The target is a DUF4325 domain-containing protein from Bacteroidales.

Target sequence: MKSLSLQPYSPIISDKTIGERIYNEILGLDPKENMVEIDMAGIISMTTYCAKQIFGKLYKELGPNLFEKNIIFKKVSTDVLLIIKMGIKNAVLQQV

Starting minibinder: PPDLEKMTSEELIIYLVDVLVAPEPDKEYAKKILKQAYKSIKESGYDPRLLRLFYAIADFFEELFGEDTEEILKN

Predicted structure:
């Protein structure tokens, strides 16, 4: 299992450059082959754009099964989880 | 289907997201929940956390359906 902490980007993830960096950091841990634990301690919110850019894109890359198996959220608030769900839905809809 | 008037603001927000992320979201039902959630937040004193989350959801609603939520909430 690999781990990545988002605490350095606390408290709010809203910058497009930071969103791109986080996505690339997750990809660098090879989530197709490894379980990746994402520690969200200190993150109180994020933009839907960044949620789409990171987790929406990751969901499309891995597909539903690998994303659910290999992407593990820790210390994530209900607020941030709701935003991530919306970001994933947004990313999925853009294929149609 | 739940009785929206008996739900807390937080319950309404969670439910609204669940409706919006469904495979074929019902726009008119989502609009009904959106209005009730805003009313509930307003009546409970405009909790800043709930307002911030509500506006993130409203932005997603606009992107999903192409409707201006500010116009919806004026009624």
């Amino acid at each position: 299992m690999k781990s990545l902490s988002l605490q350095p980007y606390s408290p709010i993830i809203s910058d497009k450059t930071i969103g791109e960096r986080i996505y690339n950091e997750i990809l660098g841990l090879d989530p197709k082959e490894n379980m990746v634990e994402i520690d969200m301690a200190g993150i109180i919110s994020m933009t839907t754009y960044c949620a789409k850019q990171i987790f929406g894109k990751l969901y499309k890359e891995l597909g539903p099964n690998l994303f659910e198996k290999n992407i593990i959220f820790k210390k994530v608030s209900t607020d941030v989880l709701l935003i991530i769900k919306m970001g994933i839905k947004n990313a999925v809809l853009q294929q149609v | 289907p739940p009785d929206l008037e008996k739900m807390t603001s937080e319950e309404l927000i969670i439910y609204l997201v669940d409706v919006l992320v469904a495979p074929e979201p019902d726009k008119e039902y989502a609009k009904k929940i959106l209005k009730q959630a805003y009313k509930s937040i307003k009546e409970s004193g405009y909790d800043p956390r709930l307002l911030r989350l509500f506006y993130a959801i409203a932005d997603f609603f606009e992107e999903l359906f192409g409707e201006d939520t500010e116009e919806i909430l004026k009624n």

Nothing here was measured in the lab; all structures and binding effects are computational predictions.

## Step 1: L20R

Computationally, the binder carrying L20R bound less well than the starting design, which was the first reference. Leu20, in binder helix 1, had only grazed the target's Lys89. With arginine there, the binder could not be placed reliably, possibly because the new positive charge repelled that lysine.

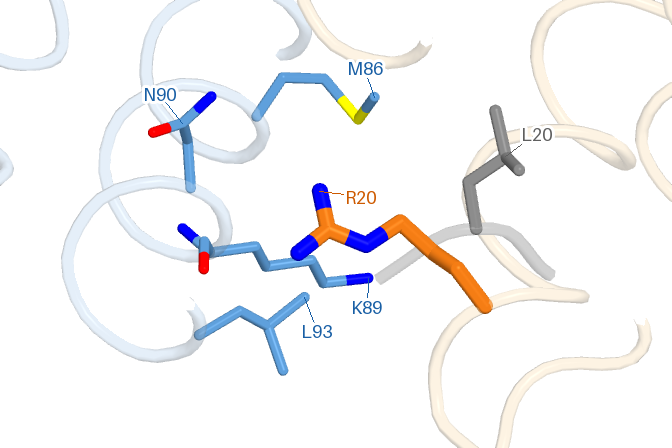
L20R, with the old side chain in gray, the new one in orange, and target residues Met86, Lys89, Asn90 and Leu93 in blue. The close-ups each come from a single predicted structure, whose polar contacts are dashed; a bond that most other predictions lack is treated as absent in the text.

## Step 2: F60M

Relative to the reference, F60M weakened the predicted interaction. Phe60, in binder helix 3, had rested against the target's Met86, Lys89 and Asn90, and the mutant gave no trustworthy bound structure. Methionine is also hydrophobic, so the ring's flat, rigid shape may have mattered.

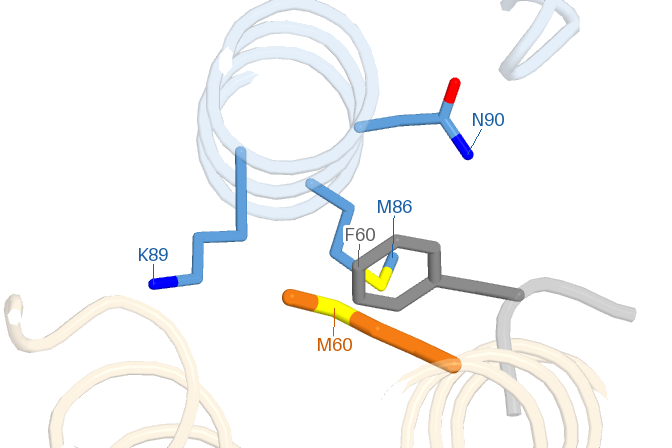
F60M beside target residues Met86, Lys89 and Asn90.

## Step 3: V17I and V21Q

The V17I/V21Q mutant looked like a big setback in the predictions. In binder helix 1, Val17 had sat against the target's Leu82 and Met86, and Val21 against its Lys85 and Lys89. The mutant's binding position was uncertain. Extra bulk or polarity may have spoiled a close fit, but neither mutation was tested alone.

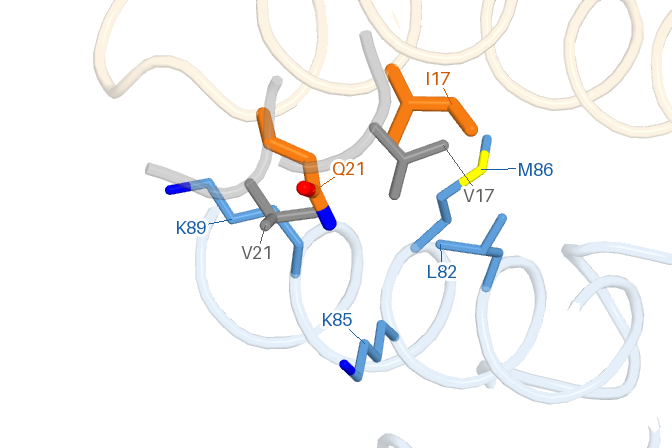
V17I and V21Q with target residues Leu82, Lys85, Met86 and Lys89.

## Step 4: R52V and E63R

So, the R52V/E63R variant versus the reference: the variant was predicted to bind far more weakly. In binder helix 3, Arg52 had brushed the target's Ser45, while Glu63 had hydrogen-bonded to its Asn90. The pair removed one charge and reversed another, and no dependable complex emerged to show which mattered.

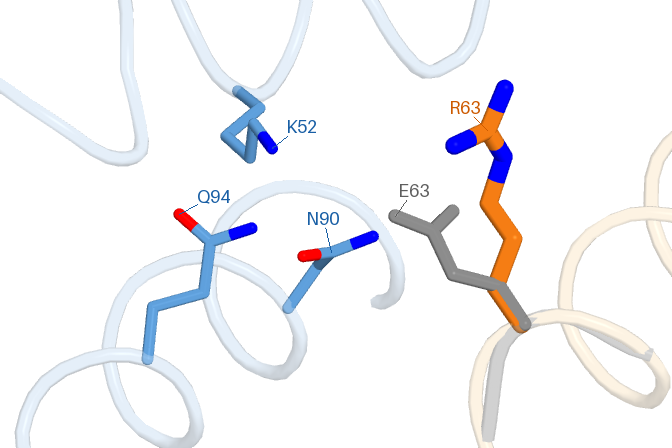
E63R, overlaid on the earlier design's pose, with target residues Lys52, Asn90 and Gln94.

## Step 5: A56I

The binder carrying A56I was computed to bind far better than the reference, and it took over that role. Ala56, in binder helix 3, had scarcely reached the target's Thr48 and Met86. Isoleucine settled against target Ile83, probably filling hydrophobic space that a methyl group had left empty. Binder helix 1 gained contacts too, with Ile14 meeting target Thr78 and Val21 meeting target Met86.

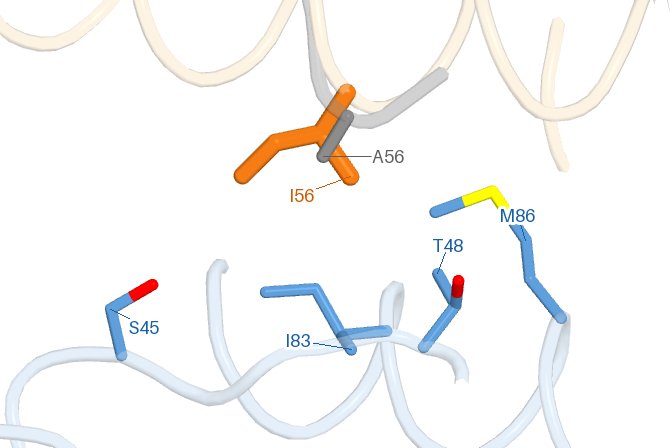
A56I among target residues Ser45, Thr48, Ile83 and Met86.

## Step 6: R49N

Compared with the new reference, R49N made the modelled interaction weaker. Arg49, in binder helix 3, had lain against the target's Asp79 and formed a salt bridge with it. The shorter, neutral asparagine kept no stable contact. Binder Ile14 picked up target Leu82, but that apparently did not make up for the lost charge pair.

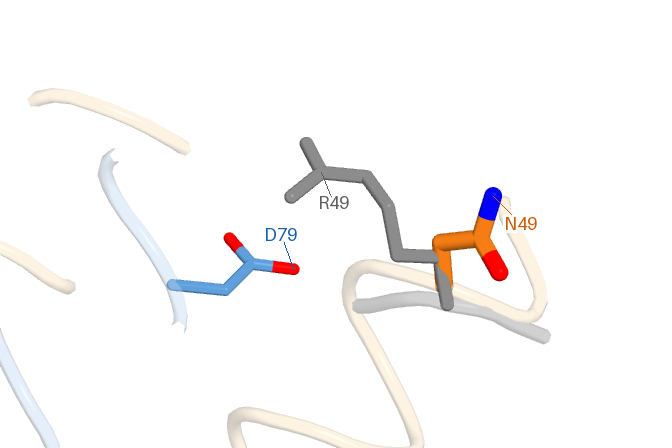
R49N and target residue Asp79.

## Step 7: I14T

The I14T mutant looked like an improvement in predicted binding and became the reference, with A56I retained. Ile14, in binder helix 1, had leaned on the target's Thr78, whereas threonine only skimmed Thr78 and Leu82. A smaller, more polar side chain may suit this spot, but the contacts alone did not explain the gain.

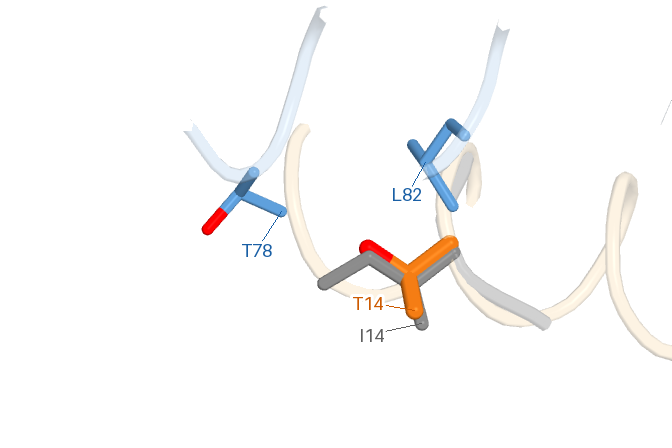
I14T next to target residues Thr78 and Leu82.

## Step 8: E24D and F60Y

Set against the reference, the E24D/F60Y variant was expected to bind much more weakly. Binder loop position 24 had no lasting target contact with either side chain. Tyr60 kept the target's Met86 and Asn90 but lost Lys89. Meanwhile, binder Val21 gave up target Lys85 and gained a backbone hydrogen bond to Lys89. This step alone could not separate the two mutations.

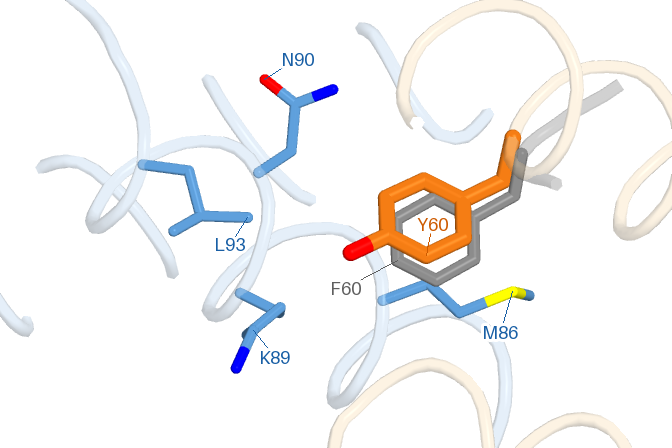
F60Y with target residues Met86, Lys89, Asn90 and Leu93.

## Step 9: L53H

In the calculations, the binder carrying L53H bound far less favorably than the reference. Leu53, in binder helix 3, had spanned the target's Asp79 and Ile83, while histidine held only Asp79. Its polar ring was probably a poor match beside the hydrophobic Ile83. Binder Glu10 also came close to target Asp79, bringing like charges together.

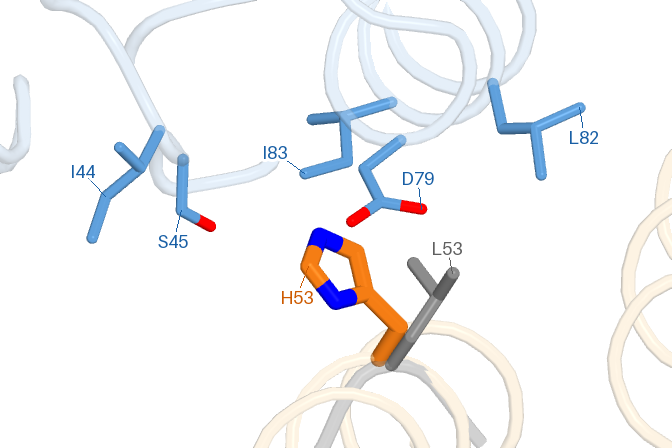
L53H among target residues Ile44, Ser45, Asp79, Leu82 and Ile83.

## Step 10: T14D and I57R

Relative to the reference, T14D with I57R greatly weakened the predicted interaction. Binder Thr14 had lightly touched the target's Thr78 and Leu82, and Ile57, in binder helix 3, had pressed against target Met86. The mutant had no convincing docked arrangement. Both mutations put charge near hydrophobic surface, where shedding water is costly, so either could have been responsible.

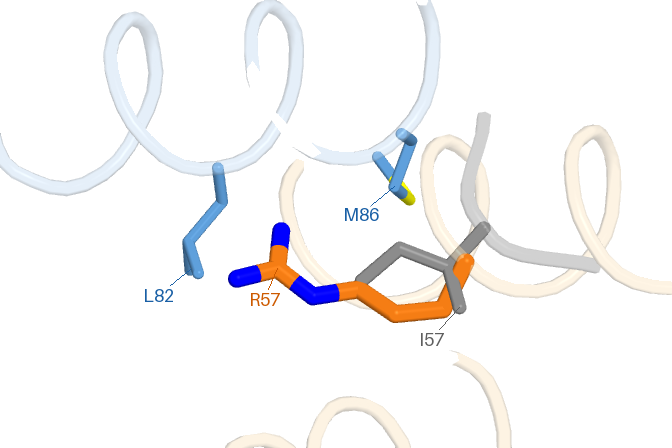
I57R near target residues Leu82 and Met86.

## Step 11: F60T

Honestly, the F60T mutant looked much worse than the reference in the predictions. Of the ring's target partners, the small threonine kept Met86 and lost Lys89 and Asn90. Binder Val21 also came away from target Met86 and Lys89, and binder Asp18 lost its salt bridge to target Lys85. New contacts from binder Leu20 to target Met86 and binder Leu64 to target Leu93 evidently did not compensate.

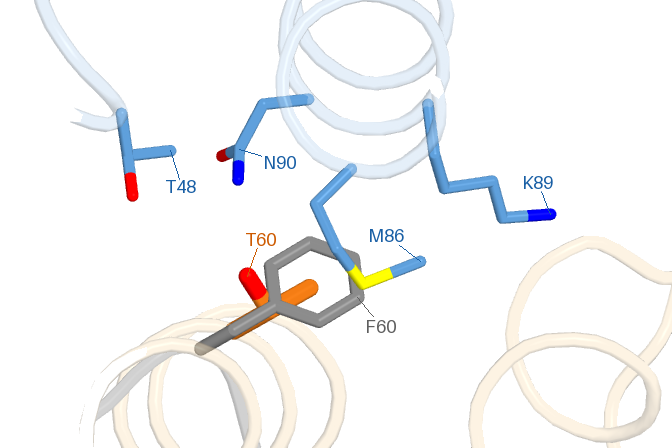
F60T with target residues Thr48, Met86, Lys89 and Asn90.

## Step 12: V21S and F60Y

So, V21S/F60Y versus the reference: predicted binding was far weaker. Binder Val21 had covered the target's Lys85, Met86 and Lys89, sharing the last two with binder Phe60. The variant could not be positioned with any certainty. Each mutation added a hydroxyl where the binder had offered nonpolar surface, which may have disrupted that shared patch.

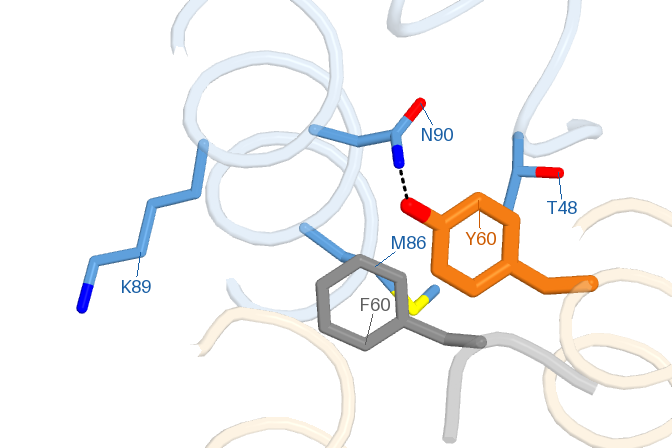
F60Y alongside target residues Thr48, Met86, Lys89 and Asn90.

## Step 13: F60Y

Computationally, the binder carrying only F60Y bound much less well than the reference. Tyrosine still met the target's Met86, Lys89 and Asn90, so the contacts did not explain the drop. The added hydroxyl may have been crowded or lacked a hydrogen-bond partner. F60Y could therefore have accounted for steps 8 and 12, though E24D and V21S were not shown to be harmless.

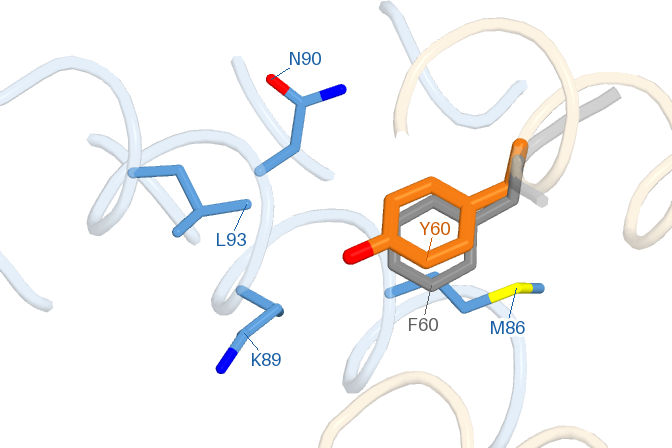
F60Y beside target residues Met86, Lys89, Asn90 and Leu93.

## Step 14: P23Q and L53H

Together, P23Q and L53H made the modelled interaction far weaker than the reference's. Binder loop position 23 grazed the target's Lys89 before and after. His53 stayed against target Asp79 and this time hydrogen-bonded to it, but both it and binder Ile56 were out of contact with target Ile83. As in step 9, histidine seemed a poor substitute for leucine, even with the added bond.

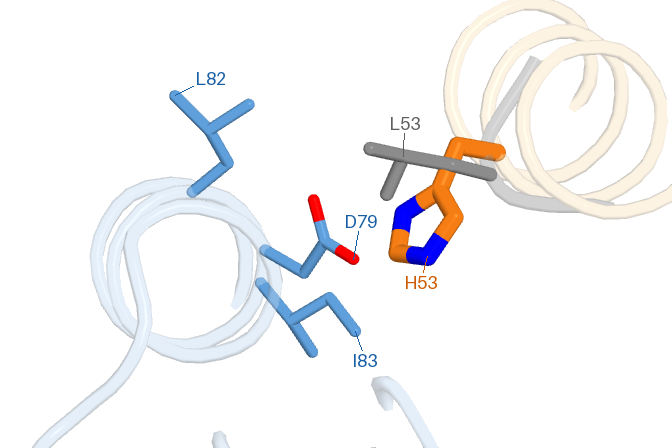
L53H with target residues Asp79, Leu82 and Ile83.

## Step 15: I57V and E63N

The I57V/E63N mutant looked like a gain in computed binding, and both helix 3 mutations joined the reference. Val57 kept isoleucine's contact with the target's Met86, while Asn63 dropped the hydrogen bond to its Asn90. Binder Leu53 lost target Ile83, and binder Glu10 approached the like-charged target Asp79.

These changes did not explain the improvement, and neither mutation can be credited alone. The last two had also appeared in step 9, suggesting that histidine's cost there went beyond them.

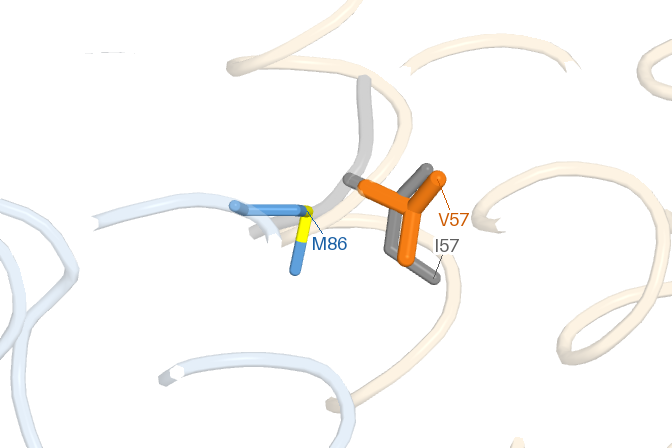
I57V and target residue Met86.

## Step 16: P1M

Side by side, the P1M variant and the updated reference were predicted to bind about equally, so the mutation was not kept. Neither proline nor methionine at the binder's N-terminus made a steady contact with the target.

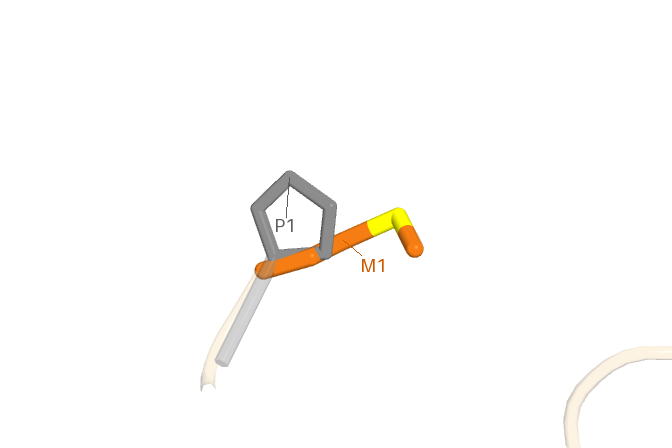
P1M, with no target residue close enough to draw.

## Step 17: Y55K and I72V

The binder carrying Y55K and I72V was computed to bind comparably to the reference, which stayed in place. Binder positions 55, in helix 3, and 72, in helix 4, had no persistent target contact before or after. Even on a binding helix, a new charge seemed tolerable where it did not engage the target.

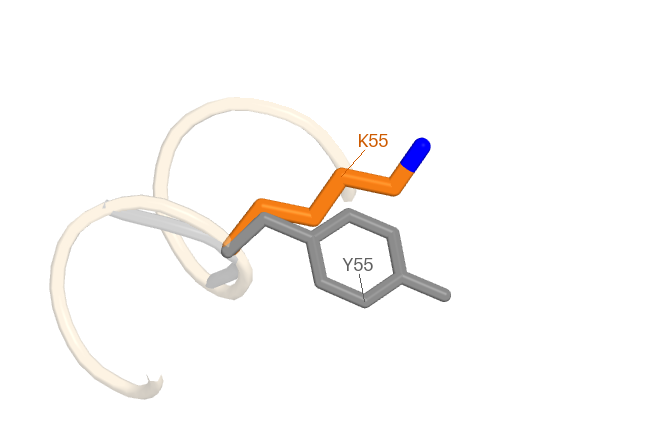
Y55K, with no target residue within drawing range.

## Step 18: E5K and K35R

Relative to the reference, E5K with K35R made the predicted interaction neither clearly stronger nor weaker, and the pair was not carried forward. One mutation reversed a charge in a binder loop, and the other preserved a charge in helix 2. Neither site engaged the target in either form, which probably explains the tie.

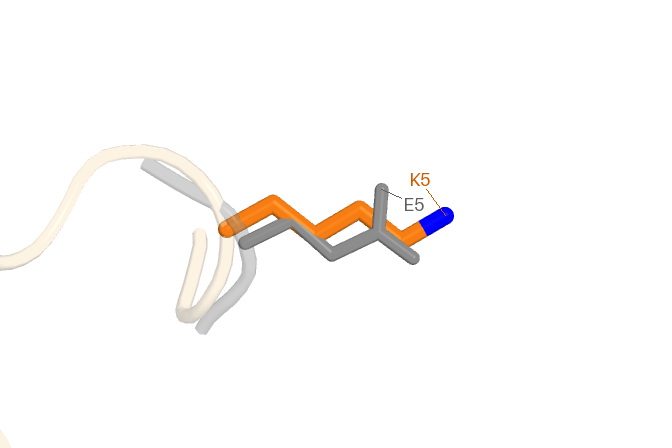
E5K, with no target residue near enough to show.

## The resulting design

The best design came from step 15 and carried I14T, A56I, I57V and E63N. It was predicted to bind far better than the start, with a confidently modelled interface.

Final sequence: PPDLEKMTSEELITYLVDVLVAPEPDKEYAKKILKQAYKSIKESGYDPRLLRLFYIVADFFENLFGEDTEEILKN

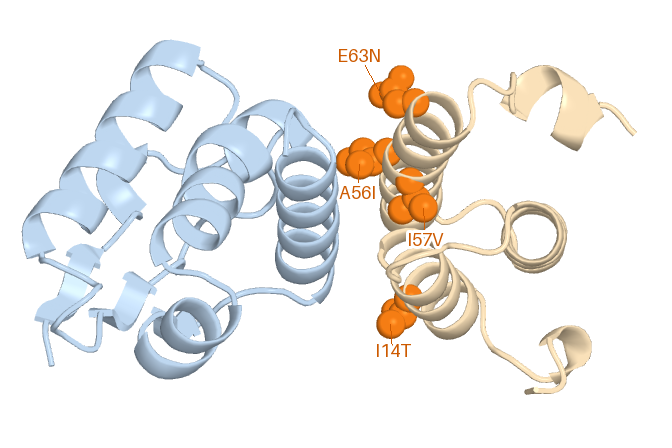
The whole final complex, with the target in pale blue, the binder in pale orange and the side chains that differ from the start as orange spheres.

## What this target wants

The predictions favor hydrophobic coverage of the target's helical surface around Leu82, Ile83 and Met86. On binder helix 3, that means isoleucine rather than alanine at 56, the clearest single gain, along with leucine at 53, a branched nonpolar residue such as valine at 57, and phenylalanine at 60. On binder helix 1, Val17 and Val21 supply compact nonpolar contacts, while threonine is preferred to isoleucine at 14.

Around this patch, the favored design pairs binder Arg49 with target Asp79 and binder Asp18 with target Lys85, and binder Ala22 makes a backbone hydrogen bond to target Lys89. Of these, only Arg49 was probed directly. The hydrogen bond from binder Glu63 appears dispensable, at least alongside I57V.

The predictions argue against swapping binder Phe60 for methionine, threonine or even tyrosine, placing histidine at 53 or arginine at 20, and giving up the Arg49 salt bridge. Polar or charged residues at binder positions 21 and 57 also look risky, although that evidence comes only from paired mutations.